The target was a bacterial AraC family transcriptional regulator, possibly a single domain of it.

Target sequence: MSAELLIAERFALDDLSFVEMVVWQLEAPVAGCEHALKYRLAYVIEGRCVVRYDNEAGKGDHRHIGGREMQYTFRSLDALQIDFWSDVSEREARK

Starting minibinder sequence: QLSDEELVEEFFSRLTDLLERIGERNPRFRFRVVDIRYDPKTKRFRVRLRSENDPRIEFEVEVTRLNLAAVFAQAKKALLRR

Folding the sequences together gives this model.
């Protein structure tokens, strides 16, 4: 595997919820993408994935909010983190 | 090879930029960095943040790299405690 692990974090936000963030730097573009960062970011509440950003399925960059799936415009690792956390923080405020 | 001081300065700059971008999109989560210490033995940054909305709200996080997940976990706890 020609990949470098950049982020691998899993931790609880509280008793009911956790975040998992995994990001790899590949030597070639991710399948379906024009960039080489392969990622899976998930926010889970009581075992239910509420927010998910990923590009591991070969369909390019995607964002899932609740039951809605949409294409995601990747800009950078920093932007990815900001976008993910904006969604997480909004959902955290509803709890 | 960066010195400890240079590592702290780079971390501060990057985290401040990220926090500003988040605060623009999420007014409830406007925080600034008020102190950073780096321990070269553990390679951990200890970061103190303060709310720009309510300066009585401060918290610390300890991380080895930029990790907004860790920052916002502590921010949420701090906001709930008032």
């Amino acid at each position: 595997m020609s990949a470098e692990l950049l982020i691998a974090e899993r931790f609880a936000l509280d008793d009911l919820s956790f975040v998992e963030m995994v990001v790899w730097q590949l030597e070639a573009p991710v399948a379906g993408c024009e960039h080489a960062l392969k990622y899976r970011l998930a926010y889970v509440i009581e075992g239910r994935c509420v927010v998910r950003y990923d590009n591991e399925a070969g369909k390019g960059d995607h964002r899932h909010i609740g039951g809605r799936e949409m294409q995601y415009t990747f800009r950078s690792l920093d932007a990815l983190q900001i976008d993910f956390w904006s969604d997480v923080s909004e959902r955290e405020a509803r709890k | 090879q960066l010195s400890d001081e240079e590592l702290v300065e780079e971390f501060f700059s990057r985290l401040t930029d990220l926090l500003e971008r988040i605060g623009e999109r999420n007014p409830r989560f406007r925080f600034r960095v008020v102190d950073i210490r780096y321990d070269p033995k553990t390679k951990r940054f200890r970061v103190r943040l303060r709310s720009e909305n309510d300066p009585r709200i401060e918290f610390e996080v300890e991380v080895t790299r930029l990790n907004l997940a860790a920052v916002f976990a502590q921010a949420k706890k701090a906001l709930l405690r008032r």

All structures and binding outcomes were computed rather than measured, with each outcome based on the modelled interface.

The first candidate carried F72Y, in the binder's second helix. The starting design could not be placed reliably on the target, so Phe72 had no assignable contacts. The substitution was predicted to be harmless but of no benefit. With a hydroxyl added to the ring, the binder's position remained uncertain, and the starting design stayed the running best.

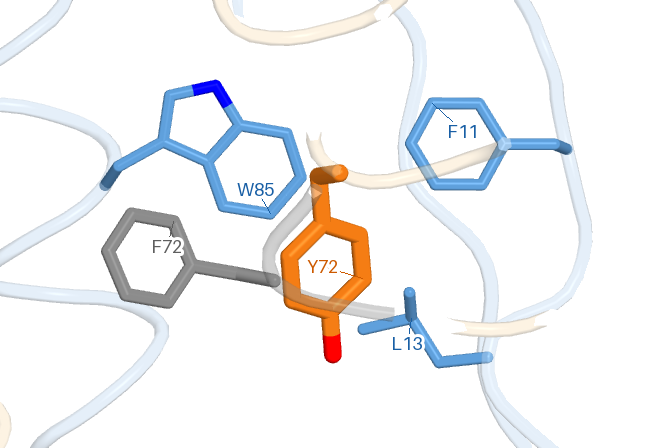
F72Y near target Phe11, Leu13 and Trp85, with the old side chain in gray, the new one in orange and target residues in blue. These views use one predicted model apiece and draw its polar contacts as dashes; only those that persist from model to model count as bonds in the text.

F59V shrank a third-strand residue that likewise had no established partner. Predicted binding was essentially unchanged, and the smaller side chain brought no defined binding mode.

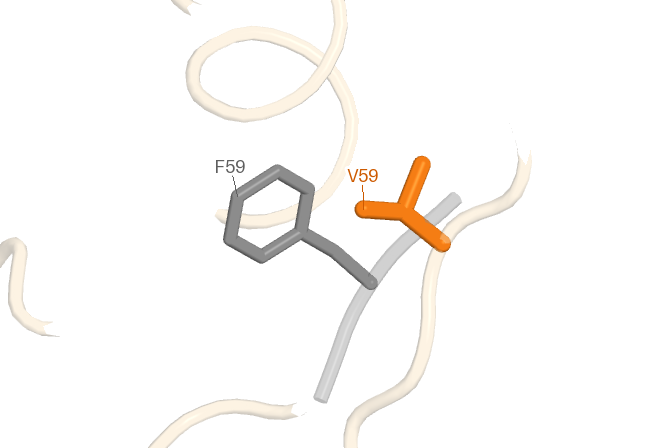
F59V, with no target residue close enough to be drawn.

R25Y+K77A removed a positive charge from each of the first two helices, at positions with no known contacts. The pair was expected to hurt relative to the running best. Placement stayed uncertain, and neither substitution could be singled out.

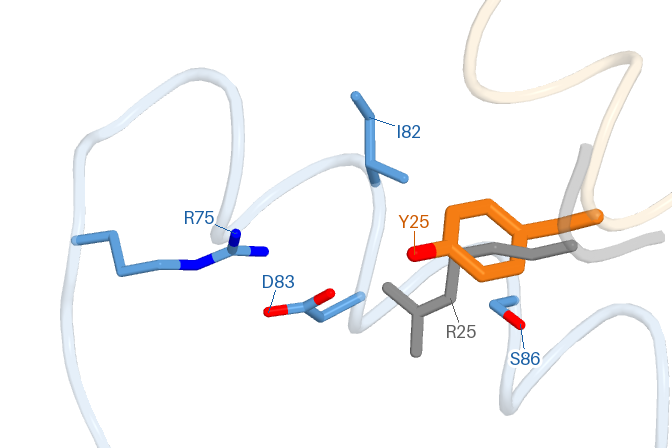
R25Y with target Arg75, Ile82, Asp83 and Ser86.

R25L changed the same unassigned first-helix arginine on its own, and was predicted to be harmful. The hydrophobic leucine found no dependable partner, so contacts offered no explanation.

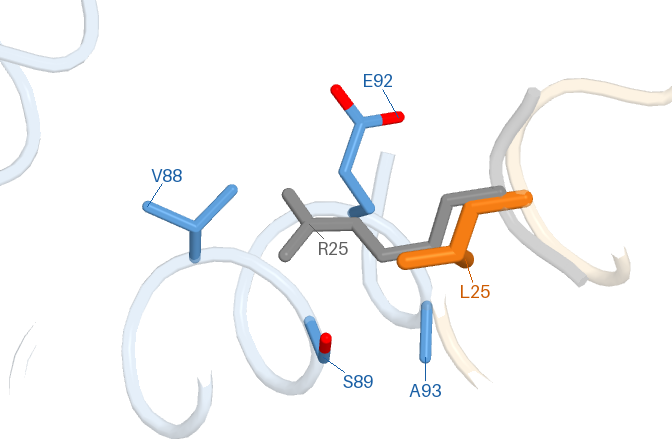
R25L near target Val88, Ser89 and Glu92, with the old binder laid onto the new pose.

R21F put an aromatic ring one helical turn earlier, replacing another arginine with no assigned contacts. This too was expected to hurt, and the model was too uncertain to show why.

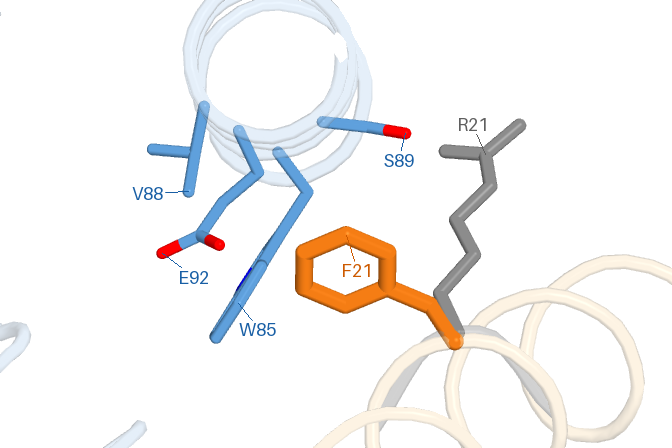
R21F near target Trp85, Val88, Ser89 and Glu92, with the old binder laid onto the new pose.

R65I+L68E altered a loop arginine and a leucine at the start of the second helix, neither with a defined partner. The combination was predicted to be harmful. The binder still lacked a settled position, and the two effects could not be separated.

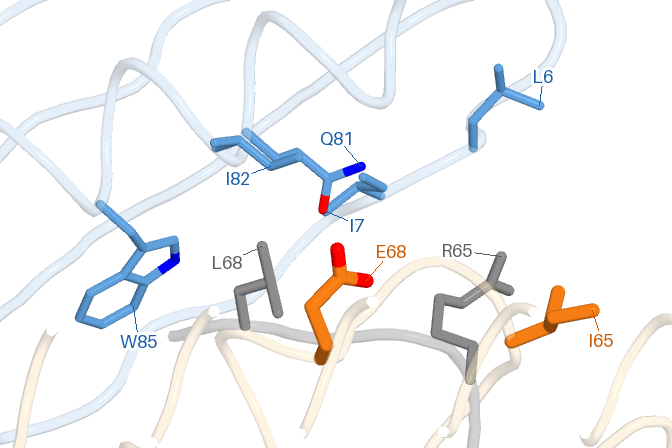
R65I+L68E with target Leu6, Ile7, Gln81, Ile82 and Trp85.

In R25Q+N67Y, Arg25 became a neutral polar residue and loop residue Asn67, also without known contacts, became aromatic. The candidate was expected to hurt binding. No trustworthy interface emerged for either new side chain.

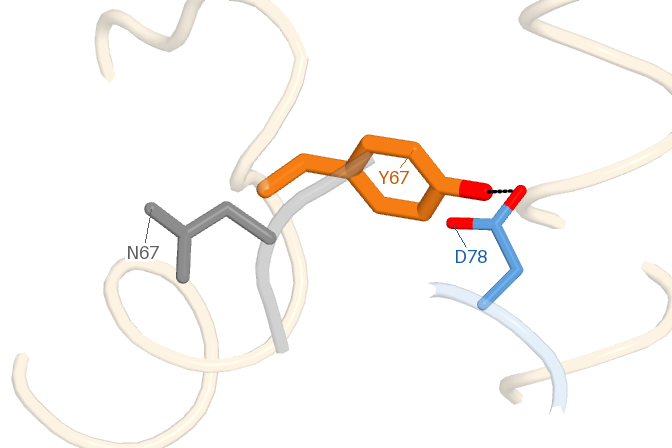
N67Y near target Asp78, with the old binder laid onto the new pose.

R25M exchanged the unassigned Arg25 for a flexible, uncharged side chain, with a harmful predicted effect. The pose remained unresolved, but the agreement with R25L suggested that length and hydrophobicity could not stand in for arginine.

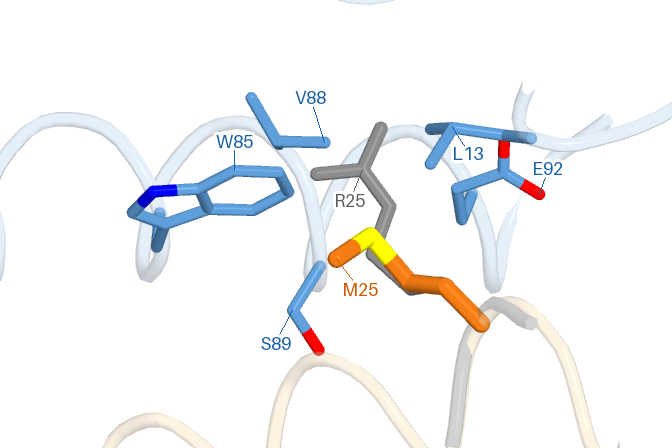
R25M near target Leu13, Trp85, Val88, Ser89 and Glu92, with the old binder laid onto the new pose.

F29I+L68P replaced a loop phenylalanine and the helical Leu68, whose contacts were equally undetermined. Together they were expected to hurt. Proline may have disturbed the helix, but without a reliable pose or separate variants this remained conjecture.

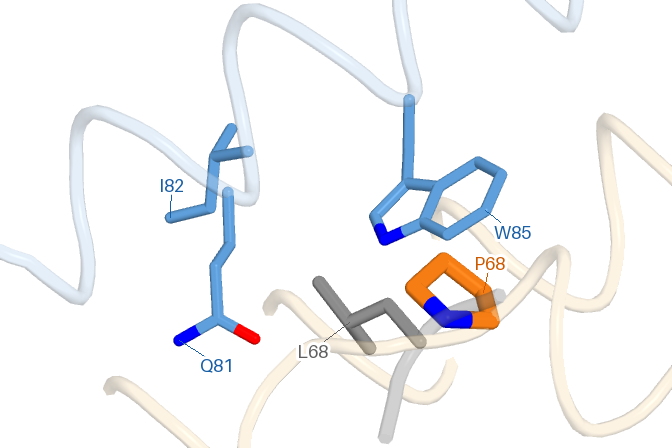
L68P with target Gln81, Ile82 and Trp85.

F72M returned to Phe72, still without a known partner, and removed its ring. Like tyrosine, methionine was predicted to be harmless, neither improving on the running best nor settling the binder's position.

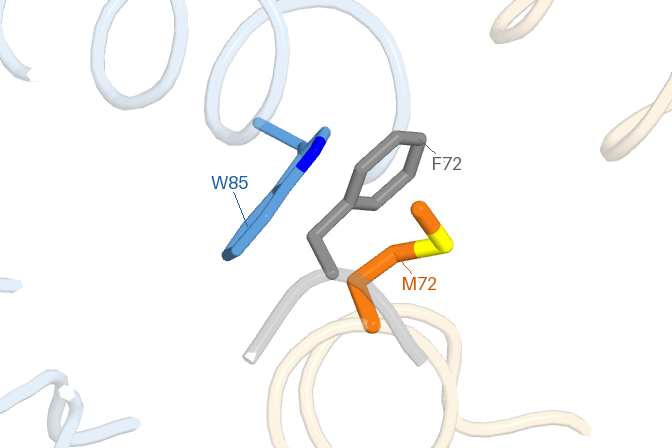
F72M beside target Trp85.

A69S added a hydroxyl to Ala69, a second-helix residue with no assignable contacts. It was expected to help greatly, and the candidate became the running best. The binder now adopted a well-defined pose, with Ser69 lying against Phe11 and Met21 on the target's strands. A small, slightly polar side chain apparently suited this site, although the packing alone did not explain so large a gain.

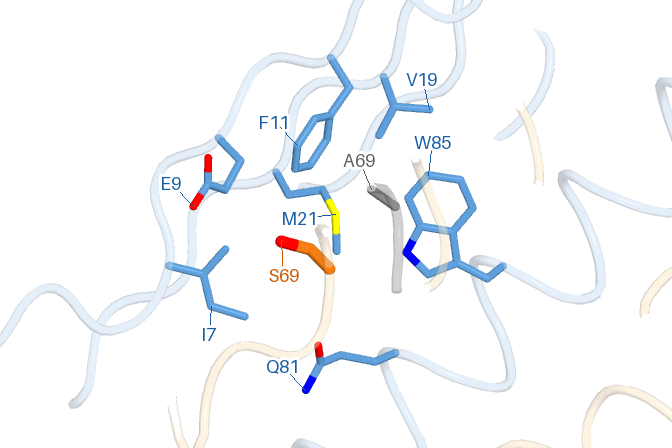
A69S among target Ile7, Glu9, Phe11, Val19, Met21, Gln81 and Trp85.

K77D, made on this new background, reversed the charge of a second-helix lysine that rested against target Leu13. It was predicted to be very harmful. The defined pose disappeared. Aspartate probably could not reproduce the packing of lysine's long hydrocarbon stem, and its charge may have been unfavorable on this acidic target.

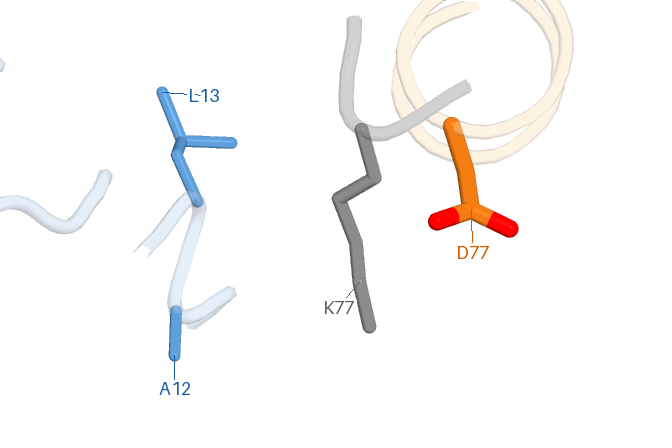
K77D beside target Ala12 and Leu13.

R25T+K77F replaced Lys77 together with Arg25, which in the running best touched target Ser86 and formed a salt bridge with Asp87. The pair was expected to hurt severely. Phe77 still met Leu13, but Thr25 made no consistent contact. Binder Ile22, Asn26 and Lys76 lost interactions with target Trp85, Ser89 and the Val88 backbone, respectively, while binder Leu66 gained packing against target Leu6. Loss of the salt bridge was a plausible cause, though it was not isolated.

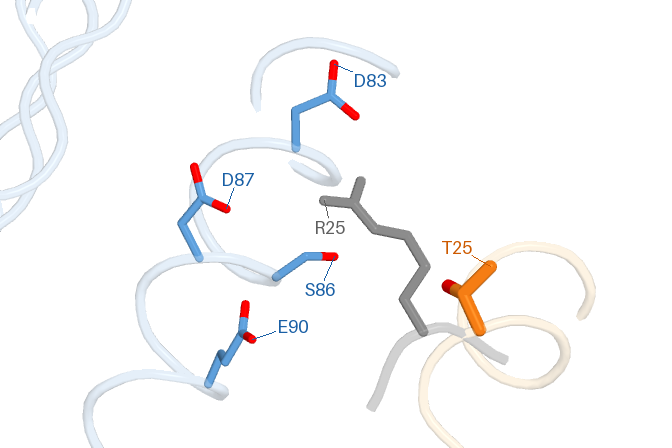
R25T with target Asp83, Ser86, Asp87 and Glu90.

R25E+L80F reversed the charge of that salt-bridging arginine and enlarged Leu80, a second-helix residue in contact with target Leu13, Asp14 and Glu92. The predicted effect was strongly harmful. Glu25 only grazed Ser86, and Phe80 had no lasting partner. Binder Ser69 also lost target Met21, and binder Lys76 lost its packing and hydrogen bond to target Val88. Repulsion from the acidic target helix, a poorly fitting ring, or both could have been responsible.

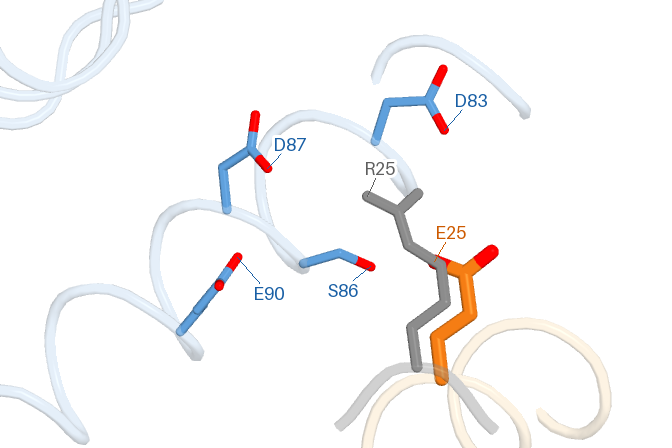
R25E with target Asp83, Ser86, Asp87 and Glu90.

R14N shortened and neutralized a first-helix arginine that lay against target Asp78 and formed a salt bridge with it. This was expected to hurt badly. The binder could no longer be placed with confidence, suggesting that the charge pair was an anchor that asparagine could not supply.

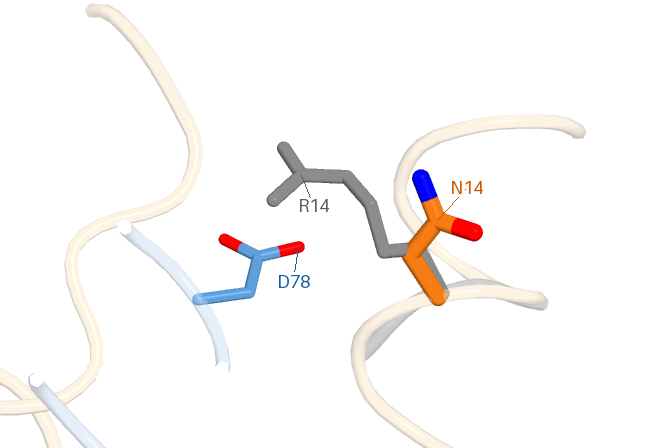
R14N beside target Asp78, with the variant laid onto the earlier design's pose.

A70R introduced a long, positive side chain at Ala70, which touched target Phe11 from the second helix. The substitution was predicted to be helpful and was carried forward with A69S in the running best. Arg70 kept the Phe11 contact and added a salt bridge to target Glu9. The gain probably came from reaching an acidic neighbor without giving up the existing packing.

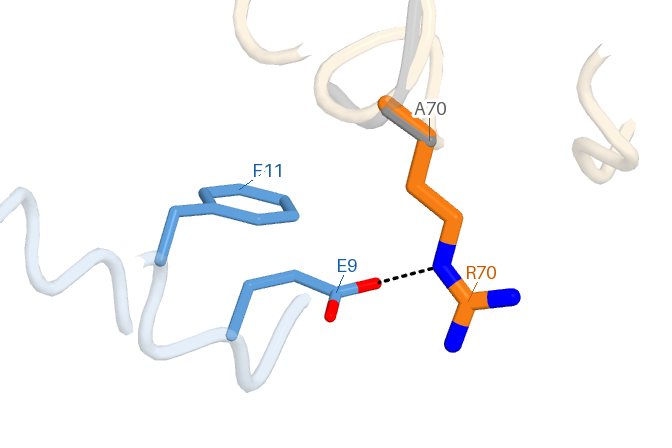
A70R with target Glu9 and Phe11.

T64R+K77L changed loop residue Thr64, which had no consistent target contact, and Lys77, which lay on target Leu13. The candidate was expected to hurt considerably. Arg64 found no partner and Leu77 retained Leu13, but the interface shifted elsewhere. Binder Arg25 paired with target Asp83, and binder Arg21 met target Ile82 while approaching the like-charged Arg75. Binder Phe29 and Ser69 lost target Ser89 and Phe11, respectively, and the backbone hydrogen bond from binder Leu66 to target Gln81 disappeared. Neither substitution was isolated, but packing on Leu13 evidently did not suffice to preserve the interface.

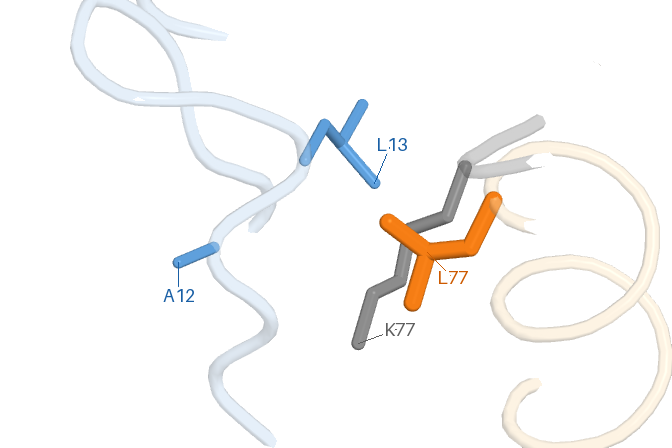
K77L beside target Ala12 and Leu13.

K76R was a conservative substitution of a second-helix lysine that touched target Val88 and hydrogen-bonded to the backbones of Val88 and Arg91. It was predicted to be harmful. Arg76 instead contacted Leu13 and Glu92, with a hydrogen bond to the backbone of the former and a salt bridge to the latter. Meanwhile, binder Asn26 lost its hydrogen bond to the target Ser89 backbone, Phe29 lost contact with that serine, and Phe72 left target Ile82. The new polar interactions apparently did not offset these losses.

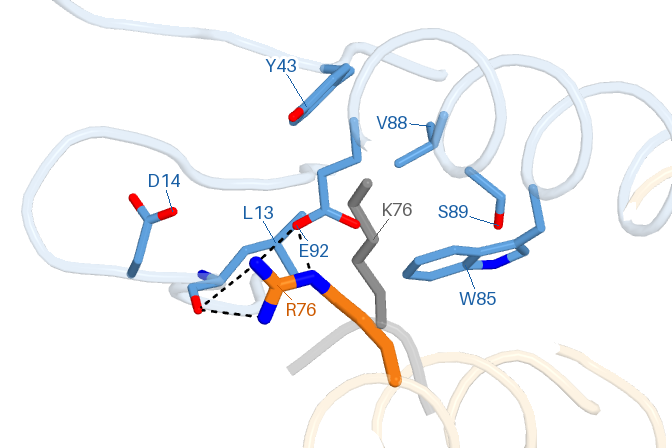
K76R among target Leu13, Asp14, Tyr43, Trp85, Val88, Ser89 and Glu92.

L66V+K76L combined a substitution at the same hydrogen-bonding lysine with one at loop residue Leu66, which touched target Leu6 and made a backbone hydrogen bond to Gln81. The pair was expected to help, and it became the running best. Val66 preserved both interactions, while Leu76 traded the lysine's hydrogen bonds for packing against target Leu13, Trp85 and Glu92. Binder Asn26 lost its hydrogen bond to the target Ser89 backbone, and Leu80 lost target Asp14. Better hydrophobic coverage of Leu13 and Trp85 was a likely benefit, although neither substitution was tested alone.

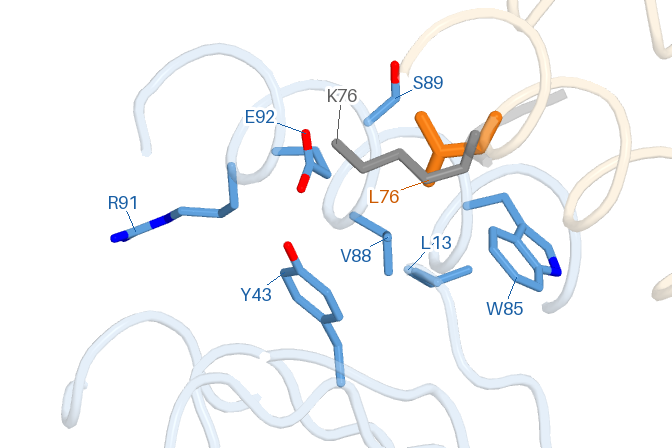
K76L among target Leu13, Tyr43, Trp85, Val88, Ser89, Arg91 and Glu92.

The best design overall carried L66V+A69S+A70R+K76L. It had a confidently modelled interface and was predicted to bind far better than the starting design.

Final sequence: QLSDEELVEEFFSRLTDLLERIGERNPRFRFRVVDIRYDPKTKRFRVRLRSENDPRIEFEVEVTRVNLSRVFAQALKALLRR

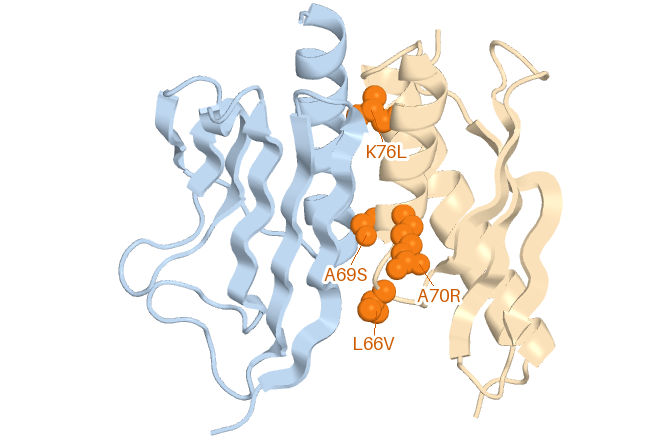
The final complex, with the target in pale blue, the binder in pale orange and side chains that differ from the start as orange spheres.

Taken together, the predictions favored a binder that covered the hydrophobic surface formed by target Phe11, Leu13, Met21, Ile82 and Trp85. The second helix supplied most of this coverage through small residues at Ser69 and Ala73, nonpolar Phe72, Leu76 and Leu80, and the stem of Lys77. Leu18 and Ile22 added packing from the first helix, and loop residues Asn26 and Phe29 met target Ser89. At the other end of the interface, binder Val66 touched target Leu6, Asn67 hydrogen-bonded to Glu9, and residues 66, 68 and 69 made backbone hydrogen bonds with Gln81.

Around this core, the predictions favored long, positive side chains facing the target's acidic residues: Arg14 with Asp78, Arg70 with Glu9, and Arg25 with Asp87 and Glu90, despite the nearby target Arg63. They disfavored asparagine at binder position 14, aspartate at 77 and arginine at 76, where a new salt bridge came at the expense of other contacts. Every candidate that replaced Arg25 or Lys77 also fared worse, though often with a second substitution present, so the predictions favored keeping both.